Q: What surface of the target does this antibody Fv cover?

A: The target is an SseB protein N-terminal domain-containing protein. The Fv covers a short helix, a largely hydrophobic loop and neighboring strands. All structures and binding effects here are computer predictions, not measurements.

Q: The target sequence is: MTETPETNHPEWCVPPLCDAEVPALPALGGAHRGEPRRLVLALSDGDAMLVVAQLQQPAGEASPQLAVQVAGGRLVLVPVDQVQMMVDHLAPLLGLTLTAAA

The starting Fv is: VH: QVQLVQSGAEVKKPGSSVKVSCKASGGTFIAHPFGWVRQAPGQGLEWMGVIDPIFLSTDYPQRFQGRVTITADESTATAYMELRSLRSDDTAVYYCARSLGKGRAYHIFAYWGQGTLVTVSS VL: DIQMTQSPSSLSASVGDRVTITCRASDMIDIYLNWYQHKPGEAPKLLIYSASYLHTGVPSRFSGSGSGTDFTLTINNLQPEDFATYYCQQIYDDTTSFGGGTKVEIK

This is the structural model for those sequences.
């Protein structure tokens, strides 16, 4: 464990992508940032749809949020507890049972 | 060491288009947005747009909406700016730049390419 | 759109002088203002971001101050390499804009 005394990075934070510690940037939206996830979904009509997601946590905030963009649309920021609620409601539609994550 | 190398000078006719490339080396490609700024002869700096290479989301000043397209390709570490329907007053040096951060900081341009002269003449 | 007005448009100065350049925004922009240096034949160079934060590698003779609508770039002990055009840039809204520039010329 090699953390600085003044700042703790979340376990998922990727140092090259993180701007939470750059001087003045926390006030400008500086955040801890995770590895982006890119999913290319094959749609029923044969087209492809790109979904991009990344965990972010603004400097000084206690909880992360998920940045999500679907098919190049508007970037949406969703607190992770709201993401969990969405997953919990969608999983039964597919006959899936999920164990709640901590 | 972040370095940006742009494609060479171009001479174009009015009505055509130009696509300028900006190859990045050093650092992590997806860590910072790419911006494009131009300077016409005897004029100041003019922002043309920005792209976030993670989400490929773009933002342009209203006067360039519909005429400019900015793209980024992680596999080649290259950003592009295409300006269409060229006019003589588009003659300028075009710079690519990389921002210091994300969010509101995506317009703080910390690293710059050498510039690309585009001349539009009849 | 936020308009950025720089003054003076040009000035003449000697090596060793203290030079002051101002930038005024048409609307409140808090501290969201940057300063760049631009020399002919070279790319622009970031000097100061967020009104007063000196970018890595920029000499300490450069300083920035201000908030709200009125901002100042100060160059103490002007050096031969400081003769250039200086631009402010607001980053307050989703579209950024530059001031018209201030050319600092050798006297």
């Amino acid at each position: 464990m090699t953390e600085t005394p003044e700042t703790n990075h979340p376990e998922w934070c990727v140092p090259p992508l993180c701007d939470a510690e750059v001087p003045a940037l926390p006030a400008l939206g500086g955040a801890h940032r995770g590895e982006p996830r890119r999913l290319v979904l094959a749609l029923s009509d044969g087209d492809a749809m790109l979904v991009v997601a990344q965990l972010q946590q603004p400097a000084g905030e206690a909880s992360p949020q998920l940045a999500v963009q679907v098919a190049g649309g508007r970037l949406v920021l969703v607190p992770v507890d709201q993401v969990q609620m969405m997953v919990d409601h969608l999983a039964p539609l597919l006959g899936l049972t999920l164990t709640a994550a901590a | 060491q972040v370095q940006l190398v742009q494609s060479g000078a171009e001479v174009k006719k009015p009505g055509s288009s130009v696509k300028v490339s900006c190859k990045a080396s050093g650092g992590t490609f997806i860590a910072h947005p790419f911006g494009w700024v131009r300077q016409a002869p005897g004029q100041g700096l003019e922002w043309m747009g920005v792209i976030d290479p993670i989400f490929l989301s773009t933002d342009y000043p209203q006067r360039f909406q519909g005429r400019v397209t900015i793209t980024a390709d992680e596999s080649t570490a290259t950003a592009y700016m295409e300006l269409r329907s060229l006019r003589s007053d588009d003659t300028a040096v075009y710079y690519c730049a990389r921002s210091l951060g994300k969010g509101r900081a995506y317009h703080i341009f910390a690293y710059w390419g050498q510039g690309t002269l585009v001349t539009v003449s009849s | 759109d936020i308009q950025m007005t720089q003054s003076p448009s040009s000035l003449s100065a000697s090596v060793g002088d203290r030079v002051t350049i101002t930038c005024r925004a048409s609307d409140m922009i808090d501290i969201y203002l940057n300063w760049y240096q631009h020399k002919p034949g070279e790319a622009p160079k970031l000097l100061i971001y967020s009104a007063s934060y000196l970018h890595t590698g920029v000499p300490s003779r450069f300083s920035g101050s201000g908030s709200g609508t009125d901002f100042t770039l100060t160059i103490n002990n002007l050096q031969p390499e400081d003769f250039a055009t200086y631009y402010c840039q607001q980053i307050y809204d989703d579209t950024t804009s530059f001031g018209g520039g201030t050319k600092v010329e050798i006297k």

How are residues labelled?

A: H: marks the heavy chain, L: the light chain, and target residues have no prefix. Numbering is sequential along each chain. Each variant is built on, and compared with, the parent, the best design so far.

Q: Tighter or looser binding with glycine in place of H:Ala31, arginine in place of H:Ser57 and histidine in place of L:Tyr32?

A: Looser, by prediction. H:Arg57 reaches Leu75 and H:Gly31 remains peripheral, but L:His32 loses the tyrosine's packing against Leu28, which may outweigh the gain.

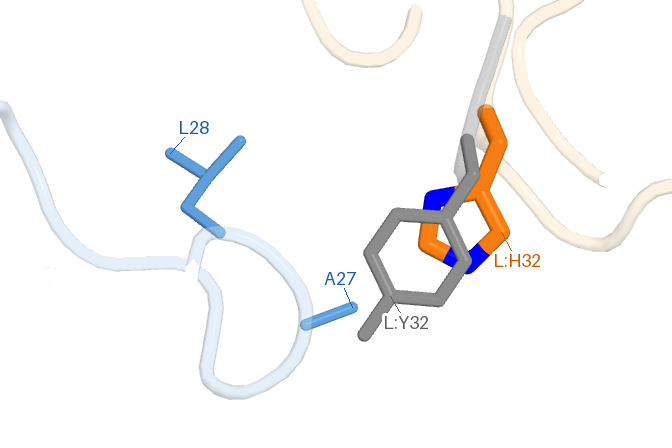
Histidine (orange) in place of L:Tyr32 (gray), with target Ala27 and Leu28 (blue). Each close-up shows one of several predicted models, with close polar atoms joined by dashes; the text counts only contacts that most of the models share.

Q: I need something at least as good as the parent. Do valine in place of H:Ile30, tyrosine in place of H:Arg104 and histidine in place of L:Tyr49 clear that bar?

A: No, predicted binding falls far short. The original residues touch Leu17 and Pro36, Leu28, and Pro23 and Ala24, respectively. No reliable pose emerges to show which loss matters.

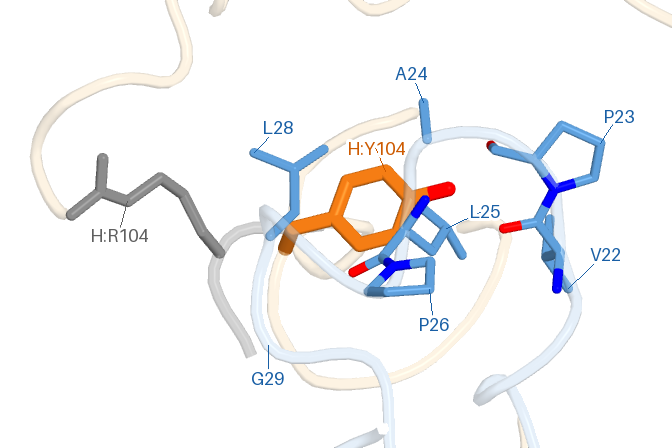
Tyrosine in place of H:Arg104, with target Leu25 and Leu28.

Q: With lysine in place of H:Ile30 and valine in place of H:Ile108, is binding less or more avid?

A: Less avid, as modelled. H:Lys30 trades packing against Leu17 and Pro36 for a salt bridge to Glu35, perhaps poor compensation for hydrophobic contact. H:Val108 only grazes Leu28.

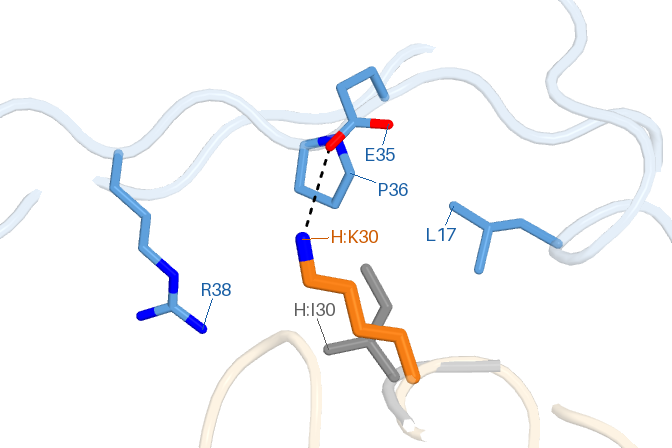
Lysine in place of H:Ile30, with target Leu17, Glu35 and Pro36.

Q: Stronger or weaker with aspartate in place of H:Ile30, leucine in place of H:Phe55 and isoleucine in place of H:Leu100?

A: Much weaker in the prediction, with no dependable pose. The parent's H:Phe55 ring lies across Val52, Ala67, Gln69 and Leu75, and H:Leu100 meets Val22 and Leu25. Removing the ring and putting charge near Leu17 could both hurt.

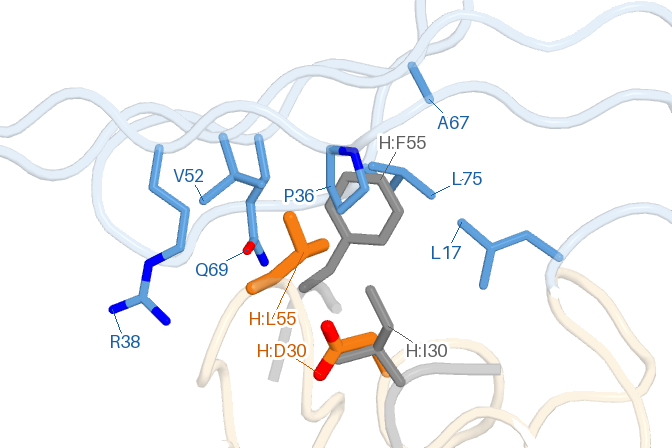
Leucine in place of H:Phe55 and aspartate in place of H:Ile30, with target Leu17, Val52 and Leu75.

Q: Would valine in place of H:Ile54 and isoleucine in place of L:Tyr32 be preferred over the parent?

A: No, predicted binding is about equal. H:Val54, also branched and hydrophobic, retains the Pro36 contact and the backbone hydrogen bond to Arg38. L:Ile32 merely brushes Leu28, without evident net cost here. The parent stays.

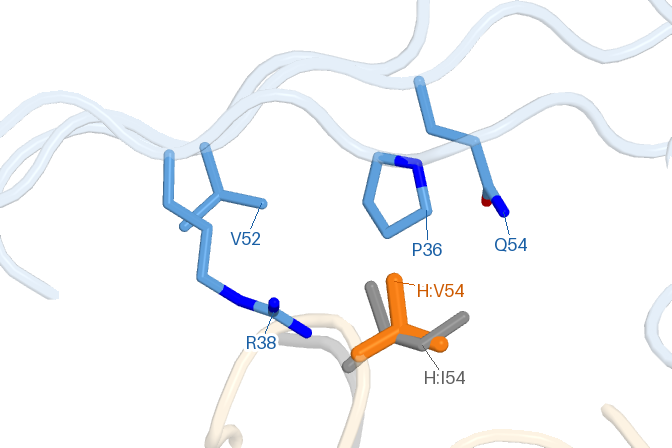
Valine in place of H:Ile54, with target Pro36 and Arg38.

Q: Does binding improve with valine in place of H:Thr28, methionine in place of H:Phe55 and alanine in place of H:Ser57?

A: No, computed binding declines sharply, and the pose is uncertain. H:Thr28 originally rests on Pro16, while H:Ser57 hardly reaches Gln69. Flexible methionine may replace the flat ring poorly on the strands.

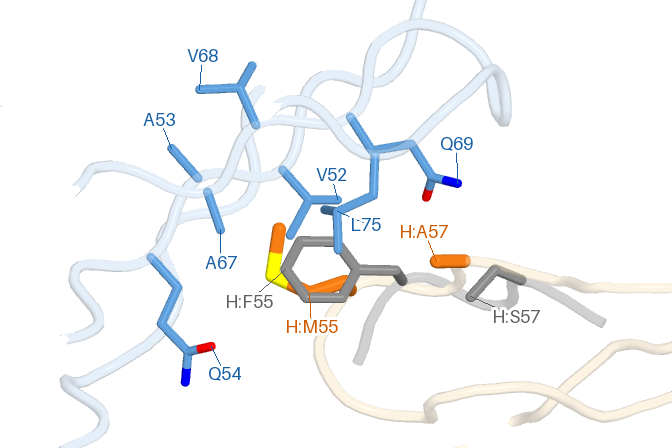
Methionine in place of H:Phe55 and alanine in place of H:Ser57, with target Val52, Gln69 and Leu75.

Q: Tighter or looser with threonine in place of H:Ala105 and phenylalanine in place of H:Ile108?

A: Looser, as predicted by the model. H:Phe108 takes over the Leu25 and Leu28 packing from H:Ala105, but the pose shifts and hydrogen bonds to Asp19 and Leu28 disappear. The added bulk may displace CDR-H3.

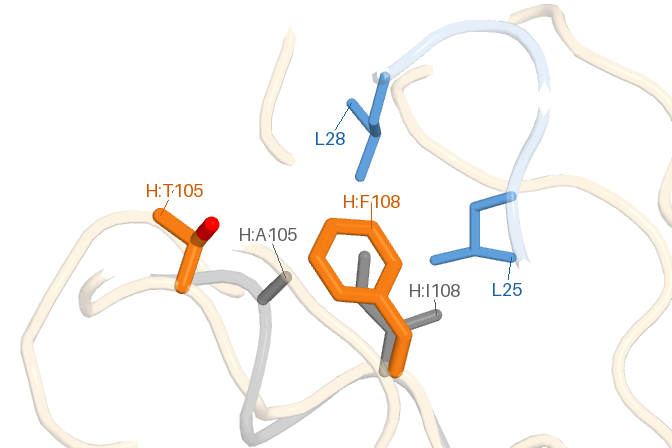
Phenylalanine in place of H:Ile108 and threonine in place of H:Ala105, with target Leu25 and Leu28.

Q: Do proline in place of H:Ala31, lysine in place of H:Ile108 and phenylalanine in place of L:Tyr49 at least match the parent?

A: No, predicted binding falls far below it. Without a trustworthy pose, reasons are guesses: phenylalanine lacks the hydroxyl that bonds to Pro23's backbone, and lysine brings charge near Leu25 and Leu28.

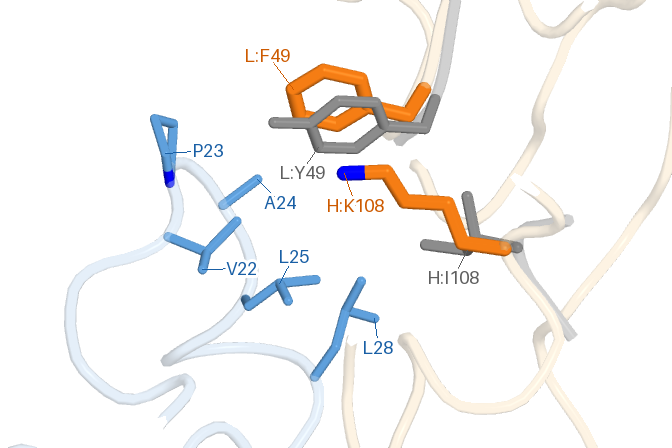
Phenylalanine in place of L:Tyr49 and lysine in place of H:Ile108, with target Pro23, Leu25 and Leu28.

Q: Less or more avid with arginine in place of H:Ile54, alanine in place of H:Ser57 and tyrosine in place of H:Arg104?

A: Far less avid, by computation, and no convincing complex forms. H:Arg54 might be repelled by Arg38, and H:Tyr104 might disturb the hold on Leu28.

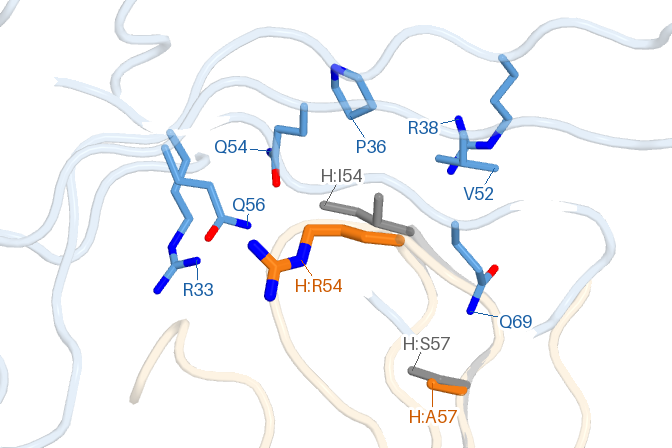
Arginine in place of H:Ile54 and alanine in place of H:Ser57, with target Pro36, Arg38 and Gln69.

Q: Stronger or weaker with tyrosine in place of H:Gly103, proline in place of H:Ile108 and glutamate in place of L:Tyr53?

A: Stronger in the prediction, and all three mutations enter the new parent. Where glycine made little contact, H:Tyr103 lies against Gly30, Ala31, Arg33, Gln56 and Pro58, and its backbone bonds to Asp19. H:Lys102 gains hydrogen bonds to the Pro16 and Cys18 backbones, and H:Ala31 gains one to Arg33. H:Pro108 touches little and L:Glu53 gives up Pro23 and Ala24, so the new ring is the likeliest contributor, though it is not isolated.

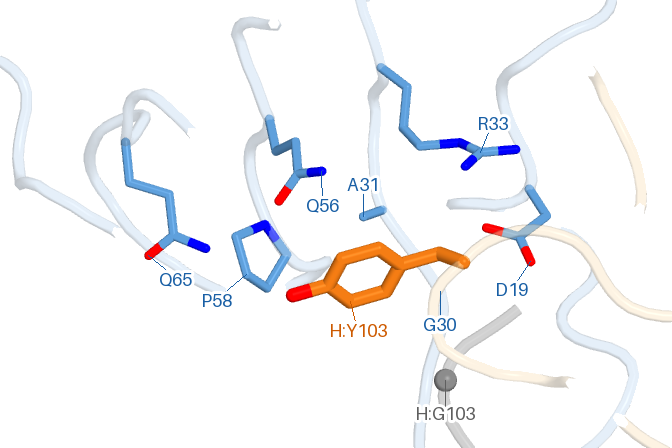
Tyrosine in place of H:Gly103, with target Asp19, Arg33, Gln56 and Pro58.

Q: Would isoleucine in place of H:Ser57, lysine in place of H:Tyr106 and isoleucine in place of L:Tyr32 be preferred?

A: No, the parent is predicted to bind far better. H:Ile57 meets Gln69 and H:Lys106 finds no stable partner, while L:Ile32 loses Leu28. The pose moves, and H:Lys102 loses its bonds to Pro16 and Cys18.

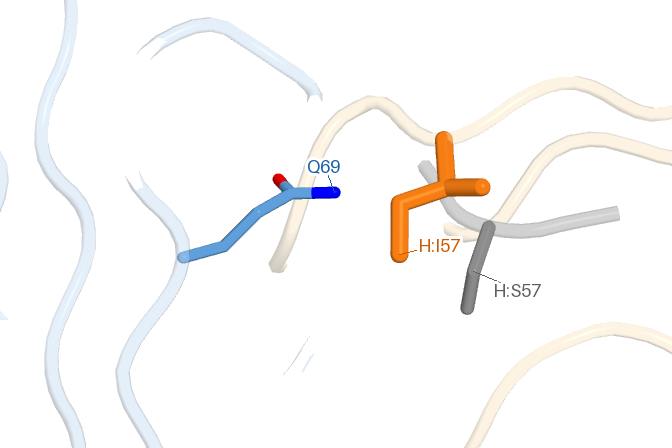
Isoleucine in place of H:Ser57, with target Gln69.

Q: Does binding improve with serine in place of H:Thr28 and phenylalanine in place of L:Tyr32?

A: No, modelled binding drops steeply. Only a methyl and a hydroxyl are removed, yet these residues let go of Pro16 and Leu28, and H:Tyr103 loses its bond to Asp19.

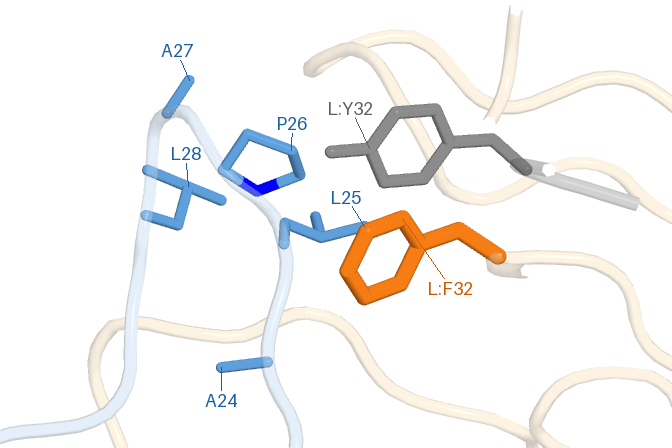
Phenylalanine in place of L:Tyr32, with target Ala27 and Leu28.

Q: Tighter or looser with isoleucine in place of H:Ala31 and threonine in place of both H:Ile54 and H:Tyr103?

A: Much looser, by prediction. H:Ile31 packs against Leu17 and Arg33, and H:Thr54 keeps Pro36 and Arg38, but H:Thr103 holds none of the ring's contacts and the pose changes. Losing that broad surface probably dominates.

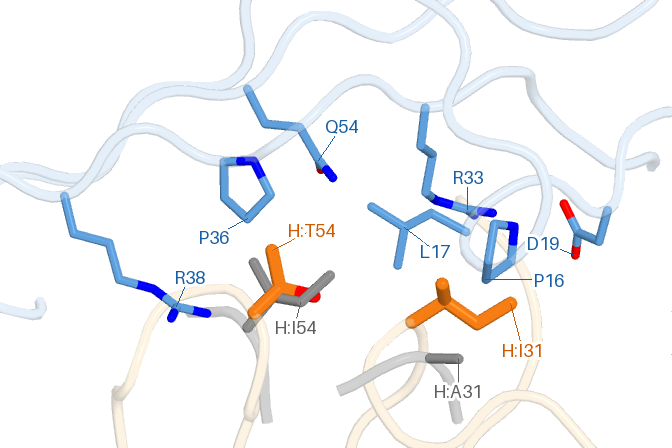
Threonine in place of H:Ile54 and isoleucine in place of H:Ala31, with target Leu17, Arg33 and Pro36.

Q: Do just isoleucine in place of H:Ser57 and lysine in place of H:Tyr106 meet the parent's standard?

A: Yes, predicted binding surpasses it, and both mutations carry forward. Neither old residue had a lasting contact; now H:Ile57 rests on hydrophobic Leu75 and H:Lys106 skims Leu28. The earlier variant with this pair differs only by L:Ile32, so losing L:Tyr32 is costly in this background, although it was tolerated alongside H:Val54 in the starting one.

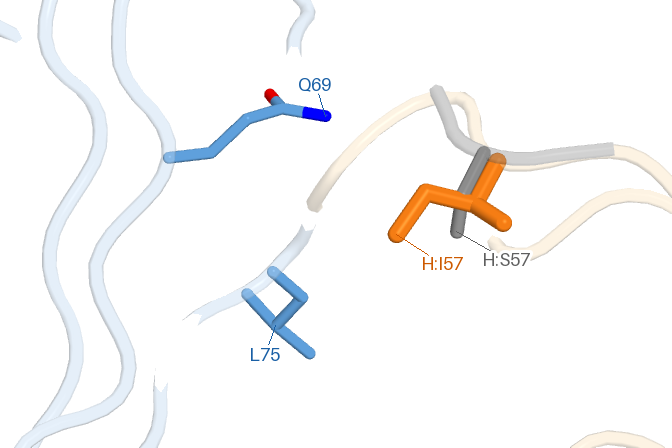
Isoleucine in place of H:Ser57, with target Gln69 and Leu75.

Q: Stronger or weaker with glycine in place of H:Lys106 and tryptophan in place of both L:Tyr32 and L:Tyr49?

A: Weaker, as computed. In the parent, L:Tyr32 bonds to Ala27's backbone and covers Leu28; L:Trp32 instead sits on Ala24, Leu25 and Pro26. L:Trp49 loses Ala24 and Leu25. The larger rings may force the accompanying shift in pose.

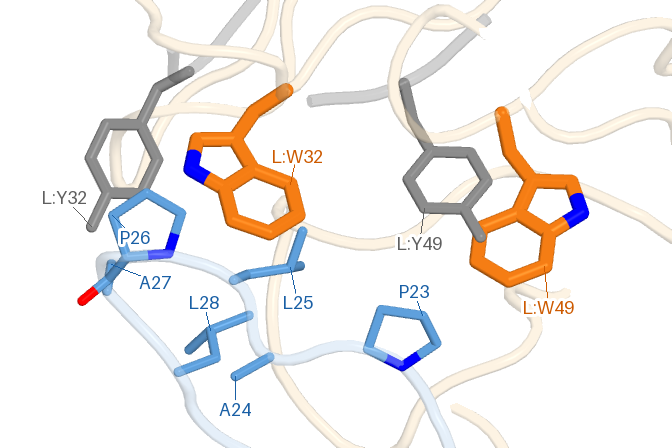
Tryptophan in place of L:Tyr32 and L:Tyr49, with target Pro23 through Leu28.

Q: Would methionine in place of H:Thr28, valine in place of H:Ile30 and methionine in place of L:Tyr49 be preferred?

A: No, the parent is expected to bind better. H:Met28 gains packing against Pro16 and Leu17, but the shorter H:Val30 loses Pro36, and L:Met49 leaves Ala24 and Leu25 as the Fv repositions.

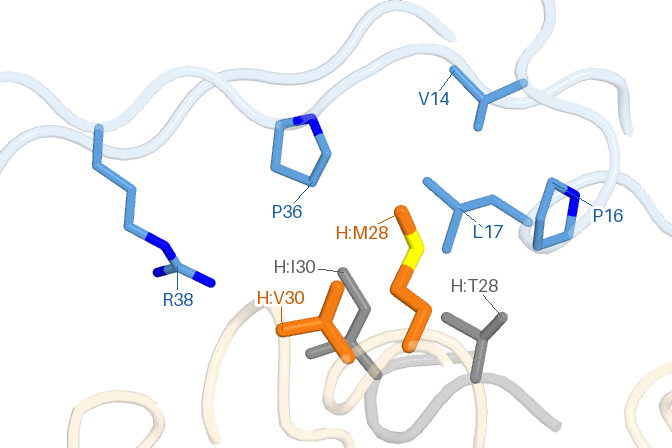
Methionine in place of H:Thr28 and valine in place of H:Ile30, with target Pro16, Leu17 and Pro36.

Q: Does binding improve with leucine in place of H:Ile30, serine in place of H:Tyr103 and leucine in place of H:His107?

A: No, predicted binding declines greatly. H:Ser103 lacks the ring's packing and its hydrogen bond to Gln65. H:Leu30 only grazes Leu17 and Pro36, suggesting that shape matters there, and H:Leu107 swaps Leu28 for Leu25.

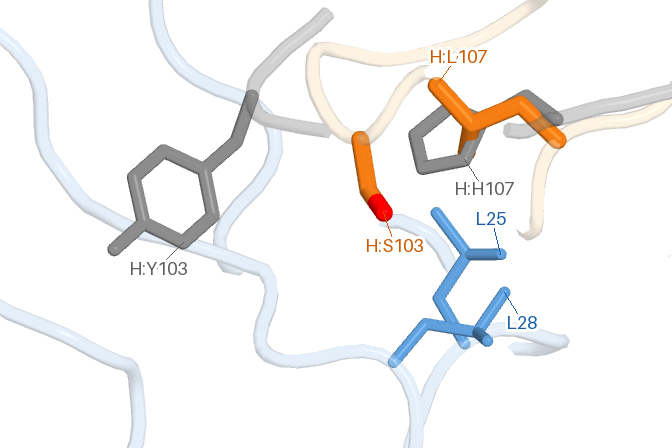
Serine in place of H:Tyr103 and leucine in place of H:His107, with target Leu25 and Leu28.

Q: Tighter or looser with methionine in place of H:Ile30 and tyrosine in place of both H:Phe55 and H:Lys102?

A: Far looser in the model. H:Tyr55 keeps most of the strand packing and bonds to Gln54, but H:Met30 makes only glancing contact. H:Tyr102 loses the lysine's hydrogen bonds to Pro16, Cys18, Asp19 and Arg33, which may unmoor CDR-H3 and explain the altered pose.

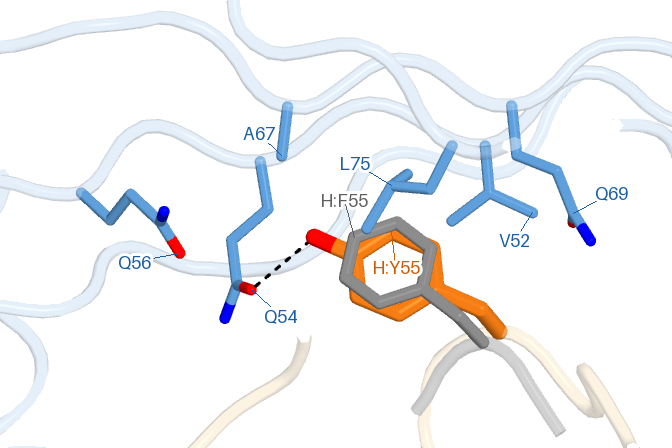
Tyrosine in place of H:Phe55, with target Val52, Gln54, Gln69 and Leu75.

Q: Which design is best overall?

A: The one carrying H:Ile57, H:Tyr103, H:Lys106, H:Pro108 and L:Glu53. It is predicted to bind far better than the start, with moderate confidence in its interface.

Its sequence is: VH: QVQLVQSGAEVKKPGSSVKVSCKASGGTFIAHPFGWVRQAPGQGLEWMGVIDPIFLITDYPQRFQGRVTITADESTATAYMELRSLRSDDTAVYYCARSLGKYRAKHPFAYWGQGTLVTVSS VL: DIQMTQSPSSLSASVGDRVTITCRASDMIDIYLNWYQHKPGEAPKLLIYSASELHTGVPSRFSGSGSGTDFTLTINNLQPEDFATYYCQQIYDDTTSFGGGTKVEIK

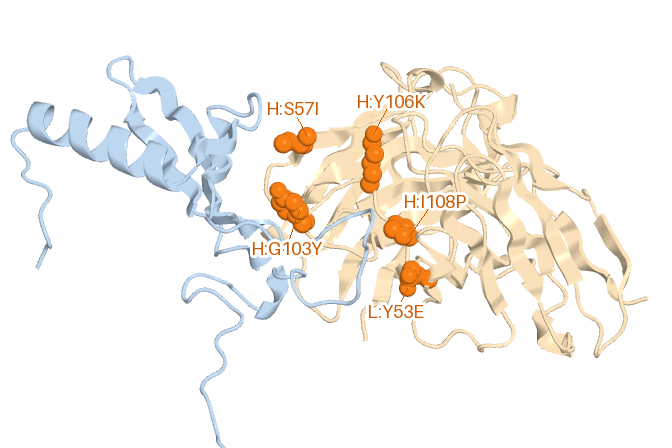
The final complex, with the target pale blue, the binder pale orange and the changed side chains as orange spheres.

Q: What does this target want from a binder?

A: The predictions favor hydrophobic side chains around the helix and strands: H:Ile30 on Leu17 and Pro36, isoleucine or valine at H:54 on Pro36, the H:Phe55 ring across the strands, and H:Ile57 on Leu75. In CDR-H3 they favor H:Lys102 donating hydrogen bonds to the target backbone, beside a broad aromatic H:Tyr103. The loop from Ala24 to Leu28 is held by L:Tyr32 and L:Tyr49, with H:Leu100 and H:Arg104.

They disfavor charge or altered shape at H:30, small residues at H:103, losing the ring at H:55, and replacing L:Tyr49 or, in the improved designs, L:Tyr32. Most of these mutations come in combinations, so the individual preferences remain inferences.